Biochemist: The target is the DUF2795 domain-containing protein from a Thermoleophilaceae bacterium.

Target sequence: MVQETPLEIVTKYAQGLYWPMDKPIALQELQRRGAPEEVLQIIRDMPQERITGPHQIQNALRQHPLKKYPTWSTHRA

Starting binder: SEEEIQERLEEAYDDVVPEAKRIVYRRIRNGQLGPGSAAGLSDEQILILIDQEVARLWQERAPSILARIIREVLNS

In silico complex, binder last:
């Protein structure tokens, strides 16, 4: 099973949007682009209320233990 | 393997980030030498500029970086 990295996720879903965005607006735009619900939940759980761009999202994805993400072969928990 | 390609791609992205920061801070510094200094930029505004520069550099470089990584993986 192919595992998407945080970089691949933000490249696919966050590229080309107008940053910064308030978190609710960013979630709406990413959902519109088809981002998985697990990704949206990780972003929702971010402490920031305004998202500065794809790099910030990538960091949030990397820091999250992926408990809300489908289990990938390299990340058991 | 795809995992190796993705890992190397992530590393290359991490190398772009410090360069993007240097470019942004250099531009701020150059603007601070002029009469309309960038004084008063918030931490958030700086992060926005850095994010934009990361995206620009990555868009410019990623095709070449990916091609190189694929060649390296195929030749290993």
């Amino acid at each position: 099973m192919v595992q998407e990295t945080p970089l691949e996720i933000v490249t696919k879903y966050a590229q080309g949007l107008y940053w910064p965005m308030d978190k609710p607006i960013a979630l709406q735009e990413l959902q519109r682009r088809g981002a998985p619900e697990e990704v949206l939940q990780i972003i929702r759980d971010m402490p920031q209320e305004r998202i500065t761009g794809p790099h910030q999202i990538q960091n949030a994805l990397r820091q999250h233990p992926l408990k809300k993400y489908p289990t990938w072969s390299t990340h058991r928990a | 393997s795809e995992e190796e390609i993705q890992e190397r791609l992530e590393e290359a992205y991490d190398d772009v980030v410090p360069e993007a920061k240097r470019i942004v801070y250099r531009r701020i510094r150059n603007g601070q030498l002029g009469p309309g200094s960038a004084a008063g930029l918030s931490d958030e505004q700086i992060l926005i500029l850095i994010d934009q520069e990361v995206a620009r550099l990555w868009q410019e470089r990623a095709p070449s970086i990916l091609a190189r990584i694929i060649r390296e993986v195929l030749n290993s």

Structural biologist: All the structures and binding effects here come from computational prediction, with nothing measured in a laboratory.

Biochemist: The first design is E2R+E10Y+E44D. In the binder's first helix, E2 has no lasting target contact, while E10 touches target L7 and hydrogen-bonds to Q58. In the second helix, E44 forms a salt bridge with target R50. What happens?

Structural biologist: It ranks lower, and the model cannot place it reliably. A bulky tyrosine may disrupt E10's hydrogen bonding, or the shorter aspartate may fall short of R50, but the effects cannot be separated. The starting binder remains our template.

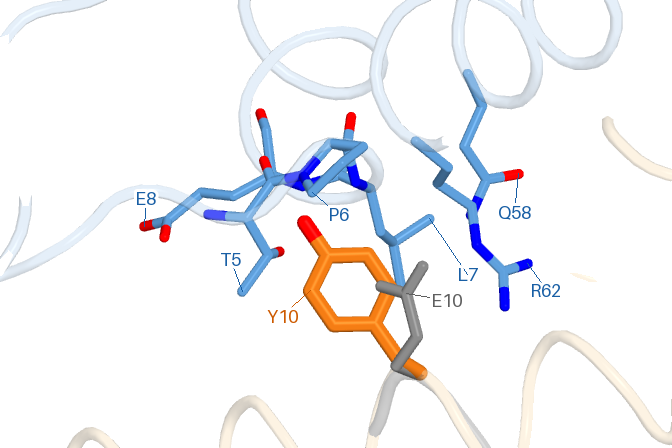
E10Y is overlaid on the template's pose near target L7 and Q58, with the old side chain gray, the new one orange and target residues blue. In every panel, a dashed line is a polar contact in that particular model; the discussion ignores those that don't recur across predictions.

Biochemist: What about Q6R+D14Q+L47D? Binder Q6 grazes target T5 and E8, D14 forms a salt bridge with target R62, and L47 rests against target T52.

Structural biologist: Computed binding goes up, and this becomes the template. R6 forms a salt bridge with target E8 and hydrogen-bonds to the backbone of Q3. Q14 hydrogen-bonds to target Q58 and R62, D47 still meets T52, and binder V54 gains contact with target H55. Arginine's reach and charge plausibly suit the acidic E8, though all three substitutions could contribute.

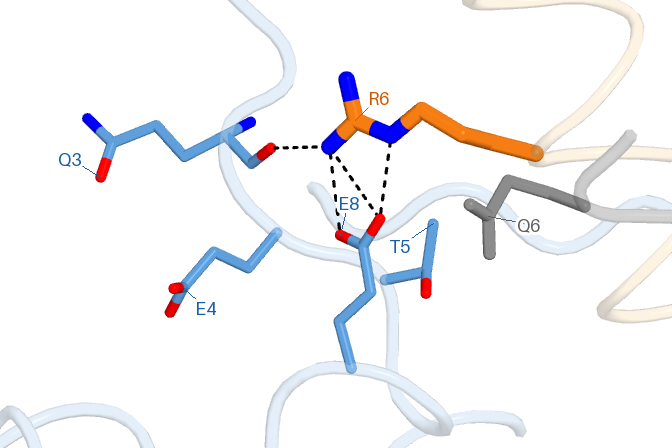
Q6R is shown with target Q3, E4, T5 and E8.

Biochemist: Next is R6Y+E7R+D47R. Binder R6 holds target Q3 and E8, E7 has no regular partner, and D47 touches target T52.

Structural biologist: This falls far behind in the prediction, with no dependable binding arrangement. Tyrosine cannot supply the salt bridge to E8, which is one likely cost. The two charge reversals may add to it.

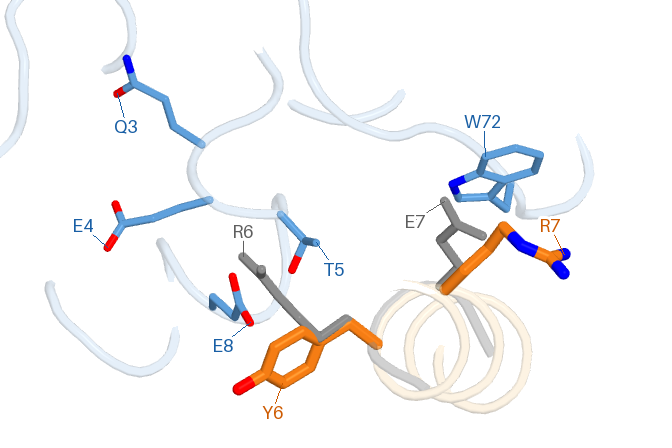
R6Y and E7R are overlaid on the template's pose near target Q3, E8 and W72.

Biochemist: And E7L+I50Y+V54L? Binder E7 is still unpartnered, while in the second helix I50 brushes target H55 and V54 lies against it.

Structural biologist: Computed binding is essentially unchanged, so the template stays. Binder L7 nestles against target P70, T71, W72 and H75, Y50 hydrogen-bonds to H55, and L54 keeps its contact there. Binder R8 reaches target W72 and E10 gains a salt bridge with R62, but Q14 loses its hydrogen bond to Q58. Gains and losses may cancel; extra contacts alone do not guarantee a higher rank.

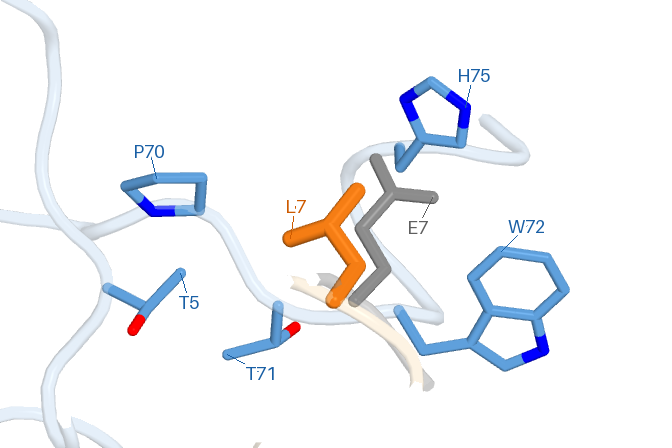
E7L is shown with target P70, T71, W72 and H75.

Biochemist: How does E7L+I48V+L74A fare? Binder I48 sits against target P20 and T52, and neither E7 nor L74, late in the second helix, consistently touches the target.

Structural biologist: It comes out ahead in the prediction and is the new template. Binder L7 again meets target P70, T71, W72 and H75, and binder E4 and R8 join it at W72, although L9 leaves target L7. V48 keeps the isoleucine's partners, and A74 stays clear. Leucine probably suits that ring-rich patch better than glutamate, but its share of the gain is not isolated.

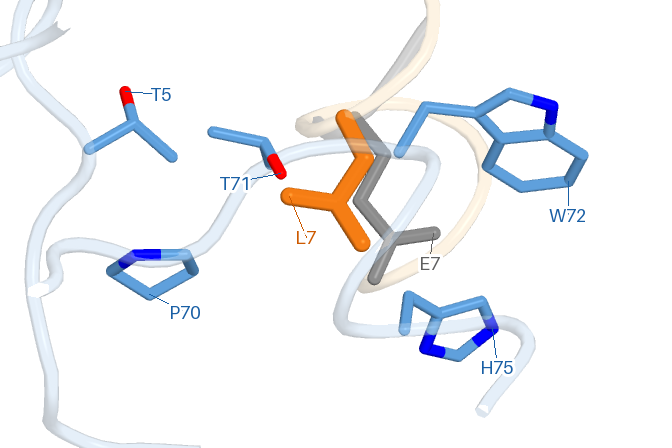
E7L is drawn beside target T5, P70, T71, W72 and H75.

Biochemist: Take E10T+Q14R+D51Y. Binder E10 now hydrogen-bonds to target T5, Q58 and the backbone of L7, and Q14 to Q58 and R62. In the second helix, D51 hydrogen-bonds to the backbone of target G53, H55 and Q56.

Structural biologist: It ranks far lower, and its position on the target is uncertain. Threonine may be too short, arginine may repel R62, and tyrosine probably fits poorly where aspartate accepts backbone hydrogen bonds at the start of a target helix. Any of these could be responsible.

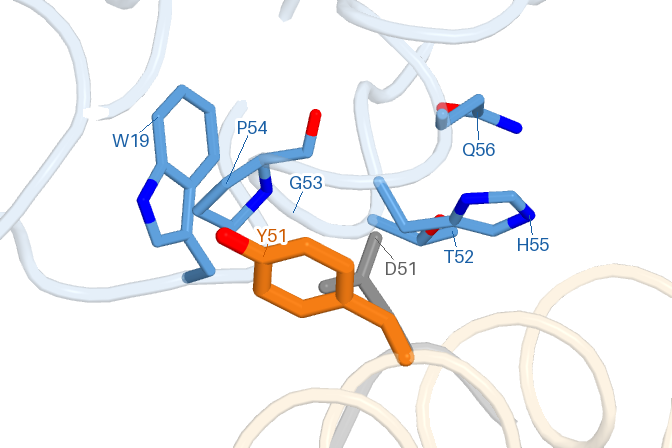
D51Y is overlaid on the template's pose near target G53, H55 and Q56.

Biochemist: What does E10Y do alone? Besides its hydrogen bonds, that glutamate lies against target P6 and L7.

Structural biologist: It is predicted to impair binding severely, leaving no trustworthy pose. This time the substitution is isolated. A rigid aromatic ring probably cannot reproduce the way a carboxylate links target T5, Q58 and the L7 backbone.

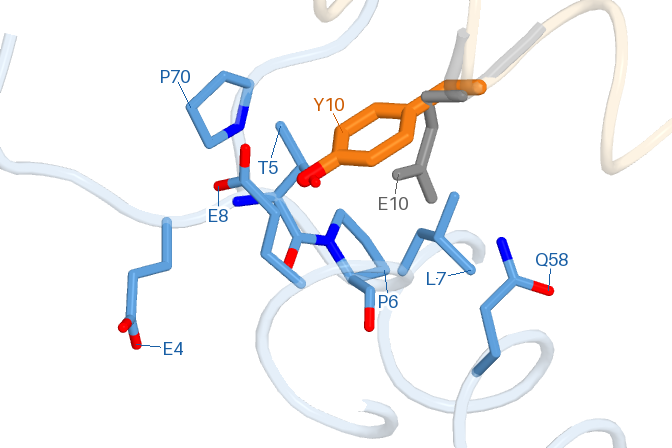
E10Y is overlaid on the template's pose among target T5, P6, L7 and Q58.

Biochemist: Now E3K+L7V+E44A. Binder E3 touches target H75, L7 covers the patch around target W72, and E44 pairs with target R50.

Structural biologist: Computed binding drops sharply. Neither K3 nor V7 holds a contact, and binder E4 and R8 come off W72. A44 loses the salt bridge and only skims target T52. Valine and alanine may simply lack the reach, and alanine also lacks the charge, though the damage cannot be apportioned.

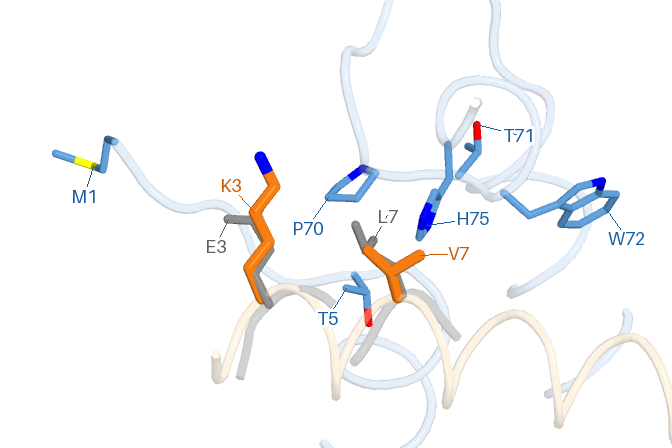
L7V and E3K are shown with target P70, T71, W72 and H75.

Biochemist: What of E3M+Y13V+D51Y? Binder E3 meets target H75, Y13 leans on target L7 and Q58, and D51 grips the target backbone around H55.

Structural biologist: That comes out far behind in the prediction, without a credible docked structure. Valine offers much less surface than tyrosine, and D51Y again removes a compact hydrogen-bond acceptor. Both are plausible causes, and the effect of M3 cannot be read from this combination.

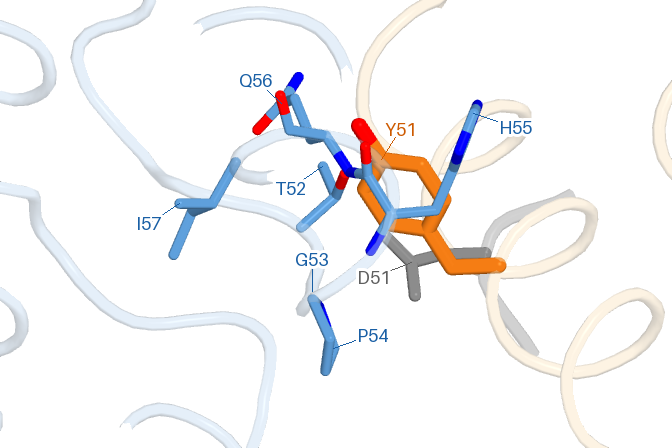
D51Y is overlaid on the template's pose beside target T52, G53, P54, H55 and Q56.

Biochemist: Then L7H+Y13R+W58M. Binder L7 lies in the target's W72 patch, while Y13 and the second helix's W58 both contact the target's own L7.

Structural biologist: The set is predicted to be very harmful, and no convincing pose emerges. Both aromatic rings beside target L7 are removed, and the binder's leucine turns more polar. Lost hydrophobic packing is a reasonable explanation, with no single culprit identified.

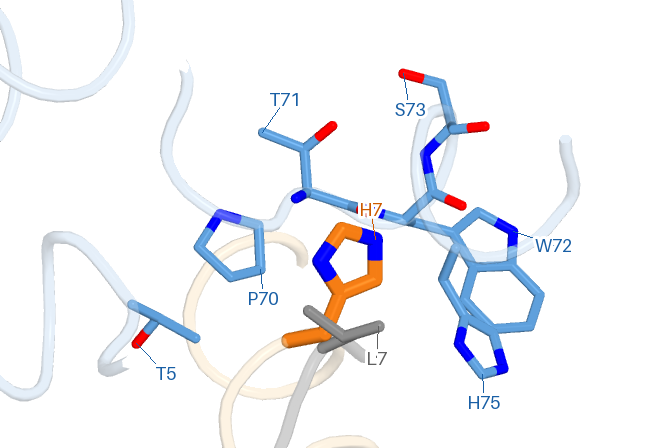
L7H is overlaid on the template's pose near target P70, T71, W72 and H75.

Biochemist: What about V48I alone, restoring the original residue? Binder V48 touches target P20 and T52.

Structural biologist: It is predicted to be harmless but no help, so the template keeps valine. Isoleucine meets the same partners, suggesting that either branched hydrophobic side chain fits. The earlier gain therefore probably owes little to I48V.

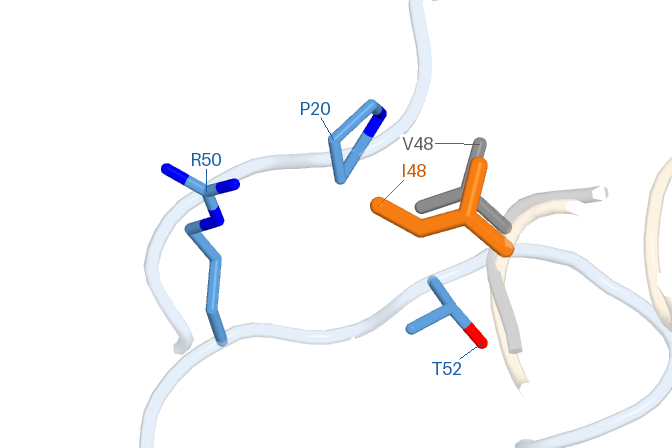
V48I is shown with target P20, R50 and T52.

Biochemist: And V48N, at that same spot against target P20 and T52?

Structural biologist: It ranks much lower, and the model finds no reliable placement. Asparagine is close to valine in size, so polarity is the likelier problem: an amide is costly to bury against a proline ring without hydrogen-bond partners.

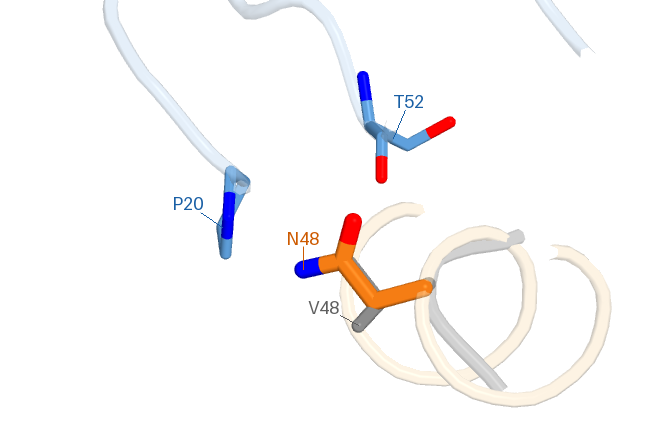
V48N is overlaid on the template's pose next to target P20 and T52.

Biochemist: Consider R8N+V17E+E44Q. Binder R8 rests on target W72, V17 on target H55, and E44 has its salt bridge to target R50.

Structural biologist: Computed binding goes down. N8 hardly reaches W72, E17 still touches H55, and Q44 stays beside R50 without the salt bridge. Binder E4 loses target W72 and D47 loses T52, while binder L9 picks up target L7 and Y13 picks up H55. The missing charge pair and thinner coverage of W72 may outweigh those additions.

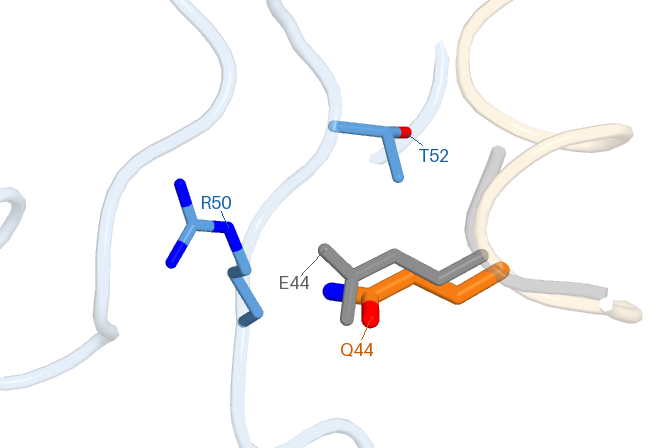
E44Q is shown with target R50 and T52.

Biochemist: What happens with E10S? The binder's glutamate hydrogen-bonds to target T5, Q58 and the backbone of L7.

Structural biologist: Serine is predicted to impair binding greatly, and the pose becomes uncertain. It can hydrogen-bond, but is short and uncharged. Since bulky tyrosine also ranks far lower, the site seems to need glutamate's particular combination of reach and carboxylate.

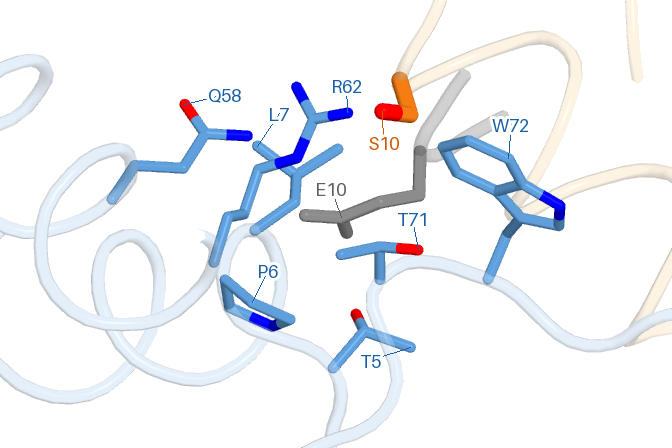
E10S is shown with target T5, P6, L7 and Q58.

Biochemist: How about R6Q, a return to the starting residue? Binder R6 pairs with target E8 and hydrogen-bonds to the backbone of Q3.

Structural biologist: It lands far behind in the prediction, with no well-defined pose. Glutamine cannot form the salt bridge, which supports a real role for arginine in the modelled interface. The starting binder does dock with Q6, though, so this dependence seems to vary with the surrounding substitutions.

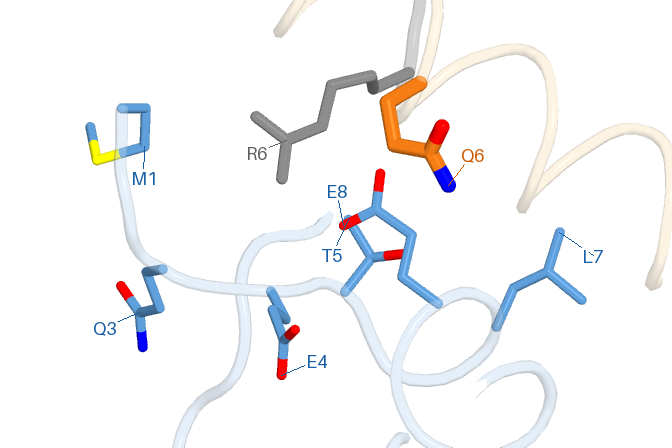
R6Q is overlaid on the template's pose near target Q3, T5 and E8.

Biochemist: And E3M by itself? Binder E3, near the start of the first helix, touches target H75.

Structural biologist: It is predicted to be helpful and becomes the template. M3 touches the same H75, so the contacts alone do not explain the gain. A flexible, nonpolar side chain may sit more comfortably against the histidine ring. The poor showing of E3M+Y13V+D51Y thus probably comes from its other substitutions.

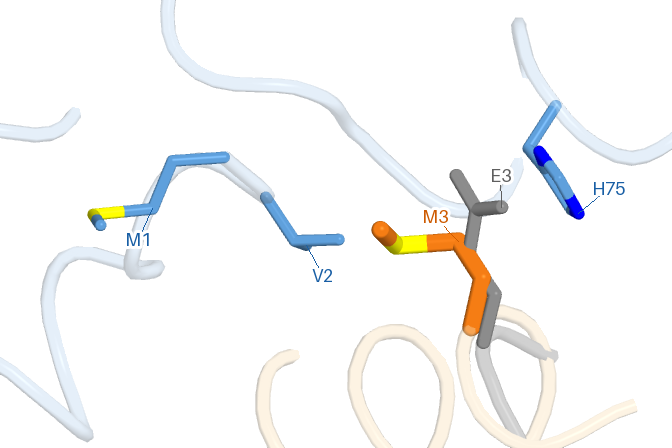
E3M is shown with target M1, V2 and H75.

Biochemist: Which design is best overall?

Structural biologist: That one, carrying E3M+Q6R+E7L+D14Q+L47D+I48V+L74A. It ranks far higher than the starting binder, with a confidently predicted interface.

Final sequence: SEMEIRLRLEEAYQDVVPEAKRIVYRRIRNGQLGPGSAAGLSDEQIDVLIDQEVARLWQERAPSILARIIREVANS

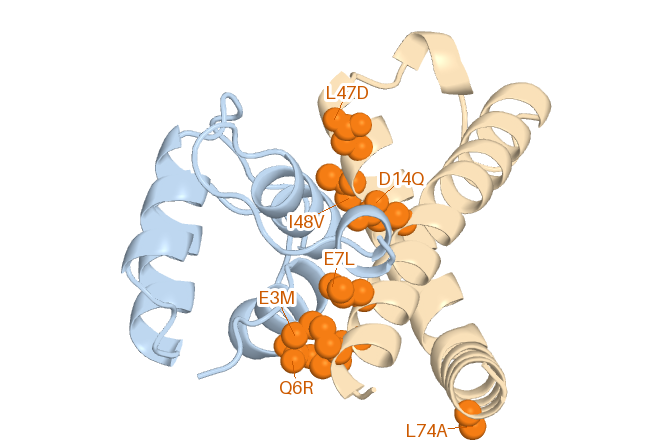
The final complex has the target in pale blue, the binder in pale orange and the side chains that differ from the start as orange spheres.

Biochemist: So what does this target want from a binder?

Structural biologist: The predictions favor polar anchors flanked by hydrophobic contacts. Single substitutions give the clearest evidence: binder position 6 favors arginine for target E8 and Q3, position 10 glutamate for target T5, L7 and Q58, position 48 valine or isoleucine for target P20 and T52, and position 3 methionine for target H75.

Combined substitutions suggest, less firmly, keeping binder L7 and R8 at target W72, aromatic Y13 and W58 around target L7, acidic E44 opposite target R50, and compact D51 at the backbone around target H55. Binder Q14 beside target R62, and V17 and V54 against target H55, round out the modelled interface.

The predictions argue against removing the charge at binder position 6, putting serine or tyrosine at 10, or placing a polar amide at 48. More tentatively, avoid a bulky ring at 51, a smaller or more polar side chain at 7, and loss of the aromatic rings that meet target L7.